Mutating a nanobody against a Ruegeria profundi HPt domain protein

Target, an HPt domain-containing protein: MADLPLDADIFDTLQDTMGEGFVEDLVNTFLEEAPGLIKEMKAAMVVGDADKFRRGAHSLKSNANVFGATDLAKQARQLELGGLNSDNGPQIEALEDRYAEASAALIEWRDG

Starting nanobody (VHH): EVQLVESGGGLVQAGGSLRLSCVASGITLDNGLQAWYRQPPGNERDWVATIFSRGEFYADSVKGRFTVSRDNAKNTLYLQMNSLEPEDTATYYCWDVNNQIWGQGTLVTVSS

This is the structural model for those sequences.
Amino acid sequence: MADLPLDADIFDTLQDTMGEGFVEDLVNTFLEEAPGLIKEMKAAMVVGDADKFRRGAHSLKSNANVFGATDLAKQARQLELGGLNSDNGPQIEALEDRYAEASAALIEWRDG
Amino acid sequence: EVQLVESGGGLVQAGGSLRLSCVASGITLDNGLQAWYRQPPGNERDWVATIFSRGEFYADSVKGRFTVSRDNAKNTLYLQMNSLEPEDTATYYCWDVNNQIWGQGTLVTVSS
């Protein structure tokens, strides 16, 4: 599969604006923190904390958009707007799949 | 309507401190990518500091003296400037990279 998890125009613009070395720093920050955001959303589901769930989704959406991880951002937006509901289990699984795709592409860019 | 409004600039003696604020309306700053830039009189706009998620990044010239932070509840970006030097004299701008929006600037004058 190609690097379709990242919008090339958005990602290239980020590099042109911030410099390739600095984008590596941003990628490292994202990779370190995004799993925690997903974990916080899962914990919020368990205790019924709708606000914490929405804030986690919003944060992940905002972070994904920086890199052009558009599919991840769309899934996070769906969770942000929809909030806690009976579909959250499958929605979180889809979010994790989109994160795995985006993170793999970012890691390949950084390390390749 | 989307805008960023800086405040907190003014005249301060060398060695002093100032805290700049950047209030966003029409967009949410929460965990996005924001930066402070400054433009010394008659010069180009220089990068000062960047915040992304929980990560903070600084130009060498301000590291250890300036701190960038964000209050998500107030939708406000801050720049705490300590140990100010005459070379810090500039108009300071906040920039939201996600939406490509600049503020109008706040003037900081540091007298020797």

The site lay on target helices, combining nonpolar residues such as M18, F22, L26, V66 and F67 with polar ones such as E33, H58, S59, S62 and N63. No binder here was made or assayed; all structures and binding effects were computed.

Residues are numbered sequentially along each chain, without an antibody scheme, and belong to the binder unless marked as the target's. Each mutant was built on and compared with the reference, the best design so far.

Mutant 1. R54→L changed a CDR2 residue that grazed target E33, and V97→F a CDR3 residue with no steady contact. In the model, the pair likely disfavored complex formation. L54 packed on target T29 and E33, and F97 on target I10, T13, L14 and V66. However, F52 lost target T29 and F30, and S53 switched its hydrogen bond from target E33 to N63. Disturbing CDR2 may have outweighed the added packing.

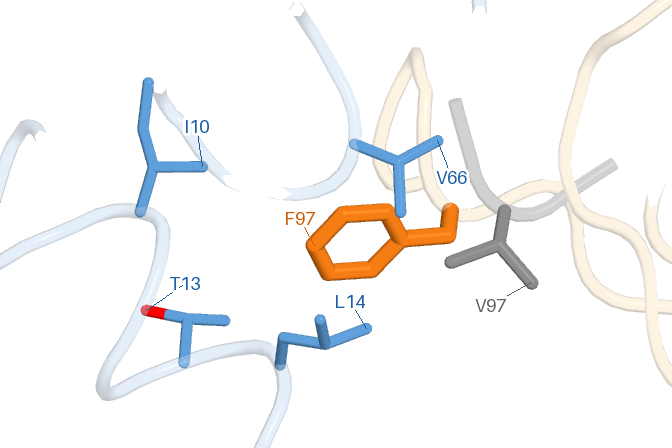
V97→F with target I10, T13, L14 and V66; old side chains are gray, new ones orange and target residues blue. The close-ups each come from a single predicted structure, whose polar contacts are dashed; only those that persist from model to model count as bonds in the text.

Mutant 2. T28→S removed a methyl group from a CDR1 residue that packed on target H58. Relative to the reference, predicted binding stayed about the same, and the mutation was not kept. S28 only brushed the histidine, suggesting that the original packing mattered little.

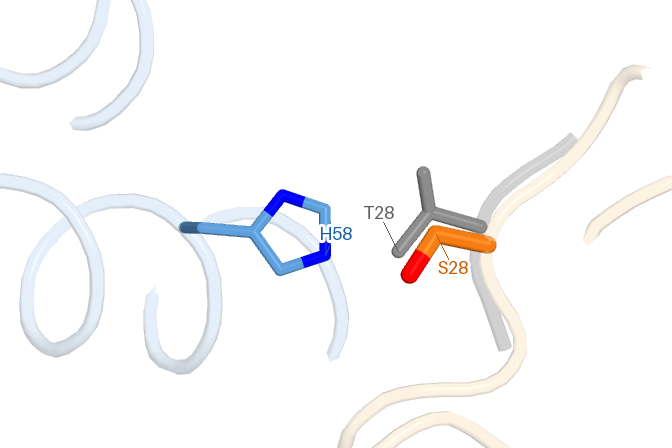
T28→S with target H58.

Mutant 3. N31→E replaced a CDR1 hydrogen bond donor to target S59, and G55→P a CDR2 glycine just reaching target T29 and E33. Were the binder to take on both, the predicted result would be weaker binding. E31 packed on target H58 and P55 on target T29, but the hydrogen bond vanished, as did D30's packing on target H58. Either the added charge or the stiffer loop could have been responsible.

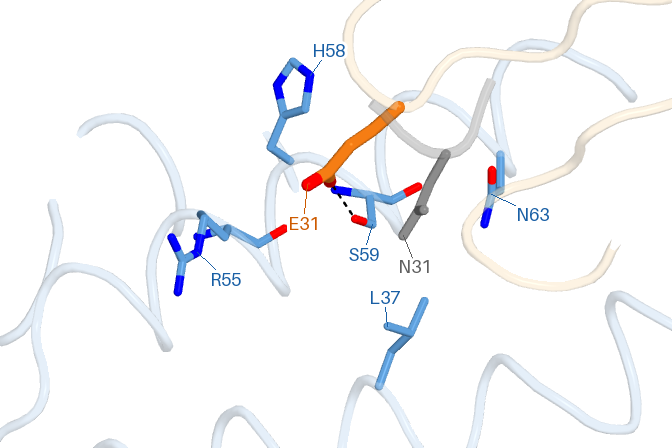
N31→E with target R55, H58, S59 and N63.

Mutant 4. F52→L altered the CDR2 ring nestled among target L26, T29, F30, N63, V66 and F67. The mutation was predicted to strongly disfavor complex formation. No reliable docked arrangement emerged. Leucine, though hydrophobic, probably could not fill the space as a broad, flat ring did.

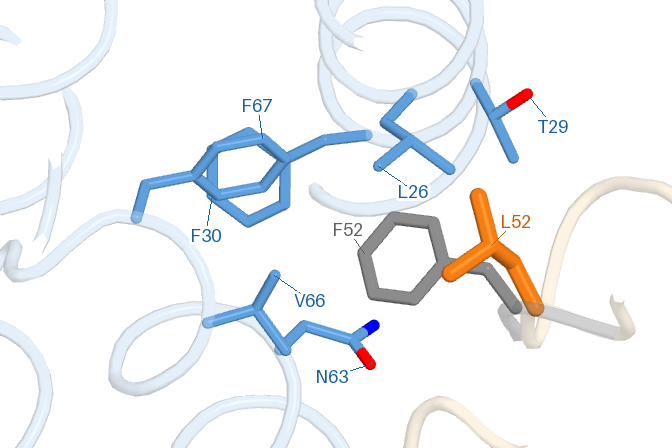
F52→L laid onto the earlier pose, with target L26, F30, V66 and F67.

Mutant 5. L33→P changed a CDR1 side chain resting on target L26 and V66. Against the reference, predicted binding deteriorated sharply, and the binder could not be placed with confidence. Proline has less reach and restricts the backbone, so packing and loop shape may both have suffered.

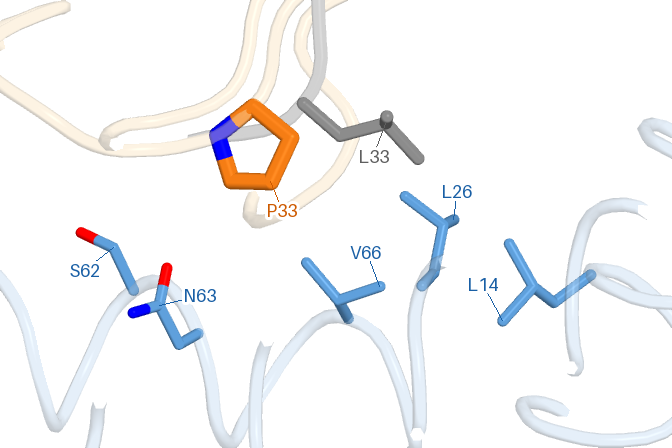
L33→P with target L14, L26 and V66.

Mutant 6. T28→S, at the contact with target H58, was paired with N31→G, which removed the side chain bonded to target S59. With both in place, the expected result was improved binding, and this mutant became the reference. S28 hydrogen-bonded to target H58, as did the backbone of D30, while the backbone of G31 formed hydrogen bonds with target N63, including its main chain. Since T28→S alone had been neutral, glycine probably made the difference, perhaps together with serine, by letting the loop settle against the helix.

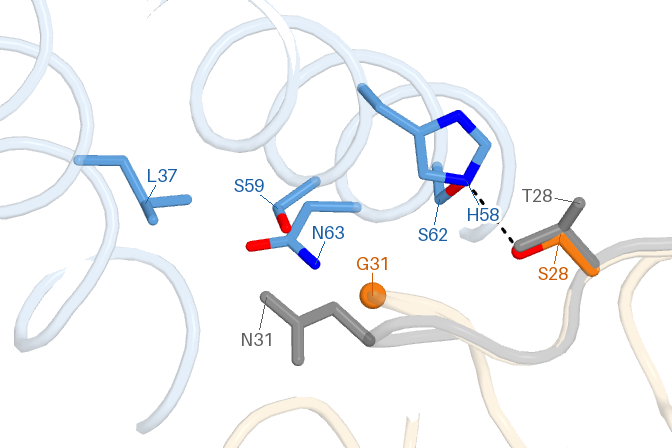
N31→G and T28→S with target H58, S59, S62 and N63.

Mutant 7. L33→M lengthened the side chain on target L26 and V66, while S53→G removed a hydroxyl bonded to target E33. Together they likely disfavored the modelled complex. M33 kept both contacts and added target M18, but G53 hardly reached the glutamate. Methionine's flexibility or the missing hydrogen bond might explain the decline; the two were not separated.

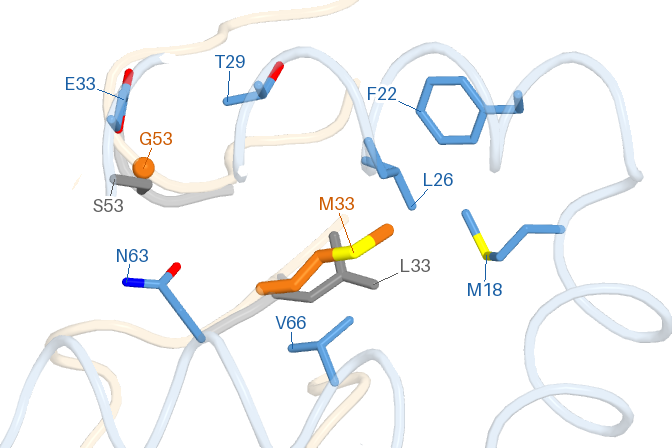
L33→M and S53→G with target M18, L26, E33 and V66.

Mutant 8. G31→Q put a side chain where the backbone met target N63, and W95→S removed a CDR3 ring lying on target T17 and M18. Compared with the reference, computed binding deteriorated. Q31 only skimmed target S62, S95 found no lasting partner, and S28 lost its bond to target H58. Both polar anchoring and hydrophobic cover were lost, and either could have mattered.

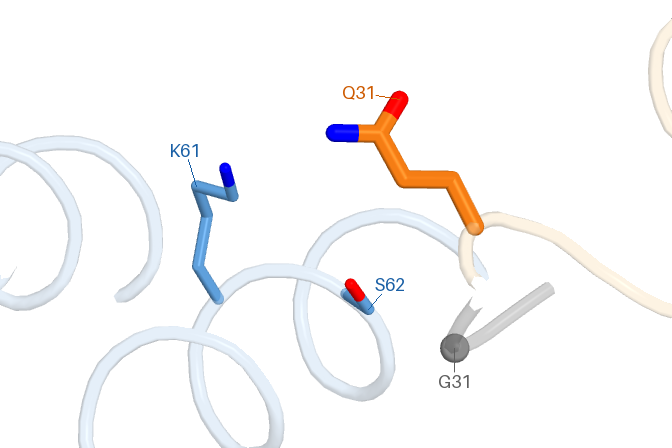
G31→Q with target K61 and S62, the old binder laid onto the new pose.

Mutant 9. D30→M replaced an aspartate that packed on target H58, hydrogen-bonded to target S59, and bonded through its backbone to target H58 and S62. Were the binder to adopt it, predicted binding would improve, so it joined the reference. M30 gave up the serine side-chain partner, target S59, but kept the backbone bonds and packed on target R55 as well as H58. R54 also gained a salt bridge to target E33. Methionine plausibly covered the nonpolar parts of arginine and histidine without the cost of stripping water from a charge.

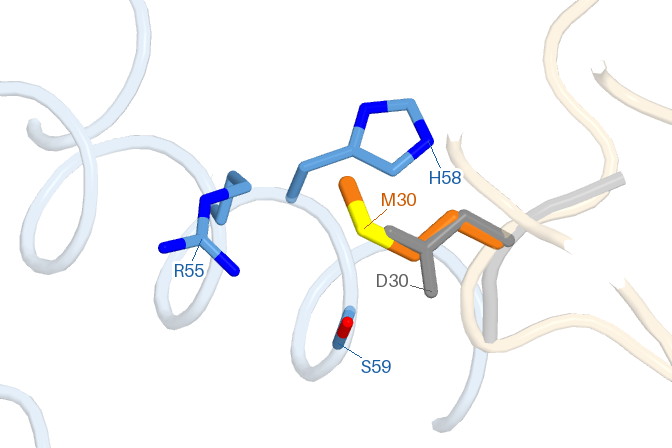
D30→M with target R55, H58 and S59.

Mutant 10. L33→I reshaped the contact with target L26 and V66, and F52→G removed the ring beside those same residues. The pair was predicted to heavily disfavor complex formation, and yielded no trustworthy pose. Given mutant 4, losing the ring was probably enough, leaving isoleucine's own effect unknown.

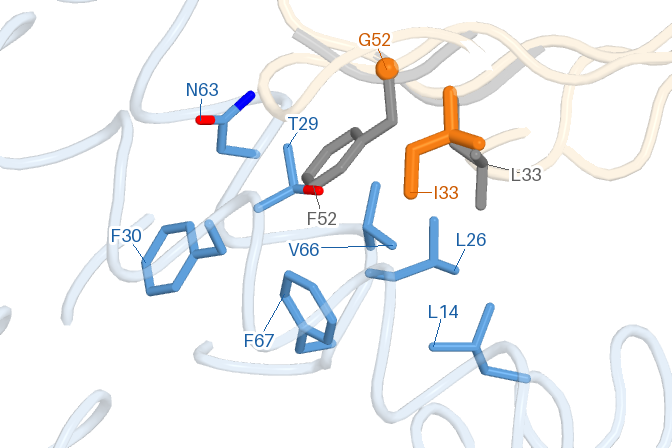
F52→G and L33→I laid onto the earlier pose, with target L26, F30, V66 and F67.

Mutant 11. R54→T replaced the arginine salt-bridged to target E33. Relative to the reference, predicted binding persisted essentially unchanged, and arginine stayed. T54 packed on the same glutamate and hydrogen-bonded to it through side chain and backbone. Neutral polar contacts could apparently stand in for the charge pair.

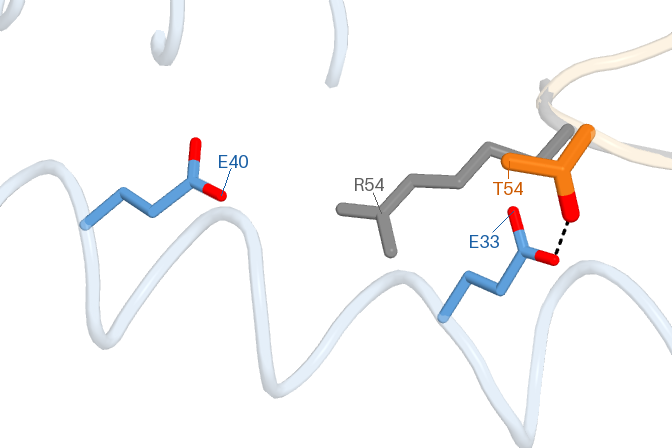
R54→T with target E33 and E40.

Mutant 12. G32→S enlarged a residue in faint contact with target S62, and L33→G removed the side chain on target L26 and V66. Were the binder to carry both, the expected result would be a large loss of binding. The complex had no dependable geometry. As with mutant 5, losing leucine was a plausible cause, although serine may also have strained the loop.

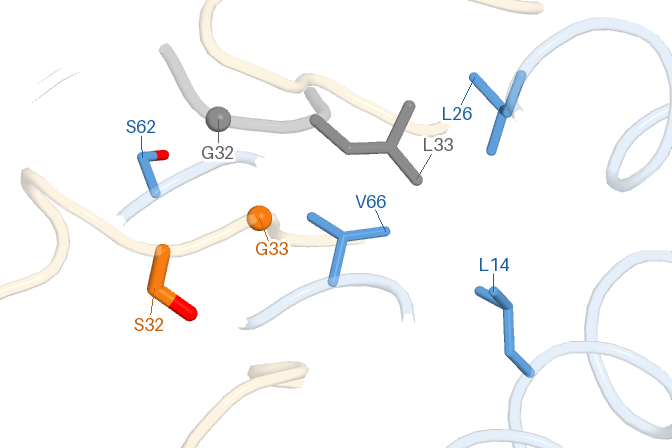
L33→G and G32→S with target L26, S62 and V66.

Mutant 13. M30→T shortened the side chain on target R55 and H58, and G31→H replaced the glycine bonded to target N63. In the model, these likely disfavored complex formation by a wide margin. T30 retained only packing on target H58. H31 hydrogen-bonded to target S59, but the backbone bonds of both positions disappeared, suggesting that the loop no longer lay snugly on the helix.

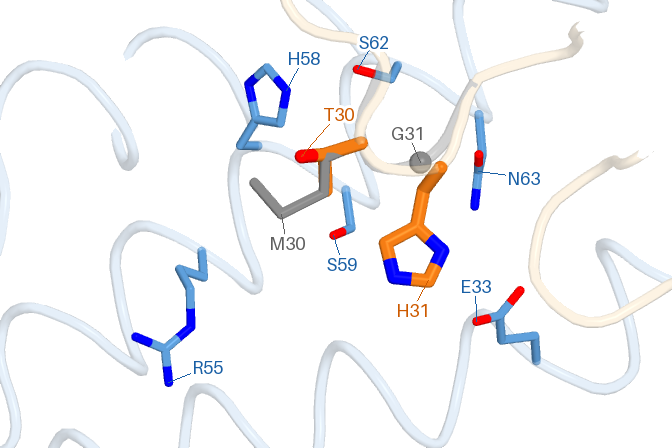
G31→H and M30→T with target R55, H58, S59, S62 and N63.

Mutant 14. R54→F changed the salt-bridge partner of target E33, and N98→L a CDR3 residue hydrogen-bonded to the backbone of target S62. Against the reference, modelled binding deteriorated greatly. F54 packed on target E33, and L98 on target S62, N65 and V66. Unlike threonine in mutant 11, neither side chain could hydrogen-bond, so polar target groups may have been covered without a partner.

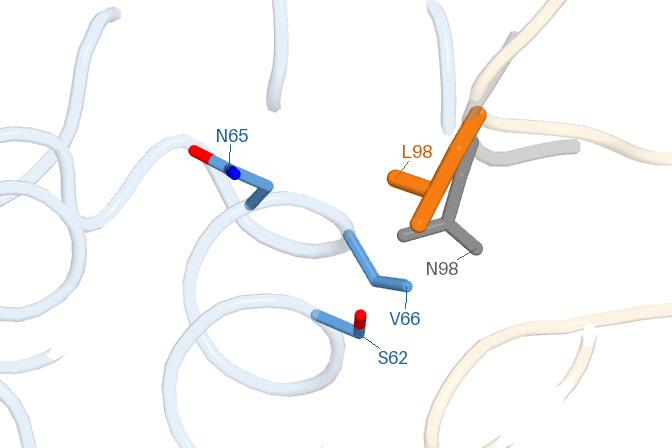
N98→L with target S62, N65 and V66.

Mutant 15. S53→K enlarged a residue that by now packed on target E33. Were the binder to accept it, the predicted result would be far weaker binding. No convincing bound position was found. Although lysine complements glutamate in charge, it may have been too long for this spot beside F52.

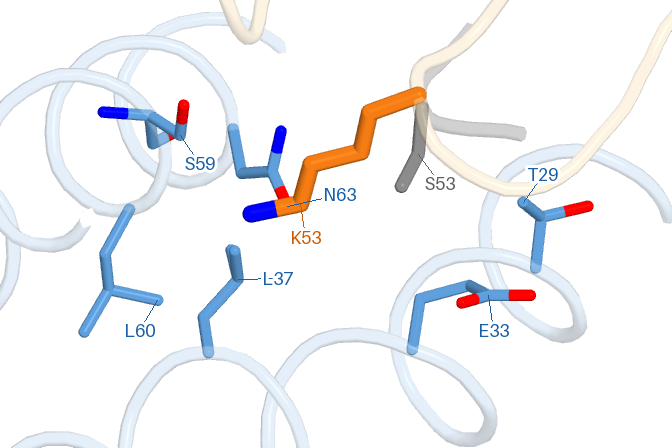
S53→K laid onto the earlier pose, with target T29, E33, L37 and N63.

Mutant 16. S53→G removed the side chain against target E33, and V97→F enlarged one that scarcely reached target L14. The pair was predicted to favor complex formation and became the reference. G53 made little contact, F97 packed on target T13, L14 and V66, and L33 gained target M18. The ring plausibly extended the hydrophobic interface, this time with F52's contacts intact. Both mutations had appeared in losing pairs (mutants 1 and 7), so partners or background evidently mattered, and neither could be credited alone.

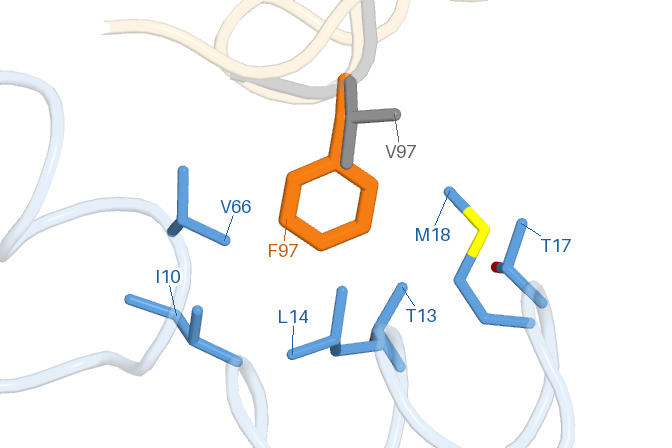
V97→F with target T13, L14, M18 and V66.

Mutant 17. G31→L replaced the glycine against target N63, and F52→Y added a hydroxyl to the ring among target L26, F30, V66 and F67. Relative to the reference, predicted binding deteriorated steeply. Y52 kept the ring's contacts and hydrogen-bonded to the backbone of target N63. L31 packed on target S59 and N63 but lost the backbone bonds. That echoed mutants 8 and 13, although a cost of burying the hydroxyl could not be excluded.

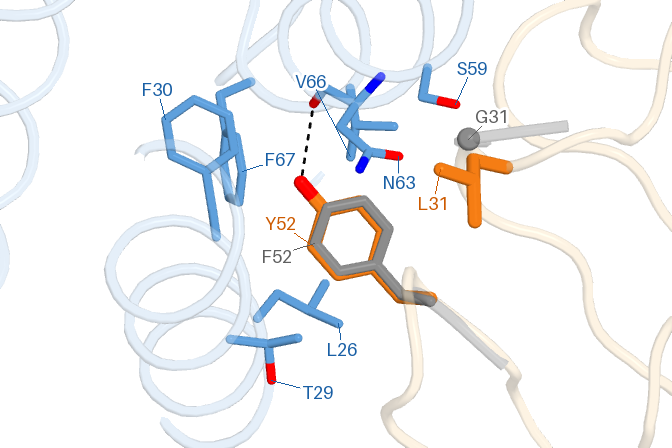
F52→Y and G31→L with target L26, F30, S59, N63, V66 and F67.

The best design overall was mutant 16, carrying T28→S, D30→M, N31→G, S53→G and V97→F. It had a confidently modelled interface and far better predicted binding than the start.

Final nanobody: EVQLVESGGGLVQAGGSLRLSCVASGISLMGGLQAWYRQPPGNERDWVATIFGRGEFYADSVKGRFTVSRDNAKNTLYLQMNSLEPEDTATYYCWDFNNQIWGQGTLVTVSS

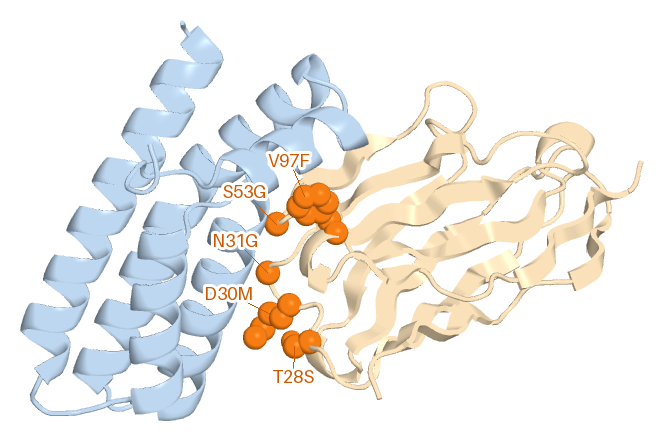
The final complex, with the target pale blue, the binder pale orange and side chains that differ from the start as orange spheres.

The predictions favored a hydrophobic core with F52 among target L26, F30, V66 and F67, and L33 beside it. Aromatic side chains surrounded this core: W47 and F57 on target F22, W95 on target T17 and M18, and F97 on target T13, L14 and V66, though none was varied alone. Along the polar edge, they favored long, uncharged M30 over target R55 and H58, and G31 with its backbone against target N63. They also supported a small residue at 53, a hydrogen-bonding side chain at 54 for target E33, and, less certainly, N98 for the backbone of target S62.

The changes they suggested avoiding were shrinking F52, putting proline or glycine at 33, restoring a side chain at 31, placing lysine at 53, and trading polar partners at 54 and 98 together for hydrophobic bulk.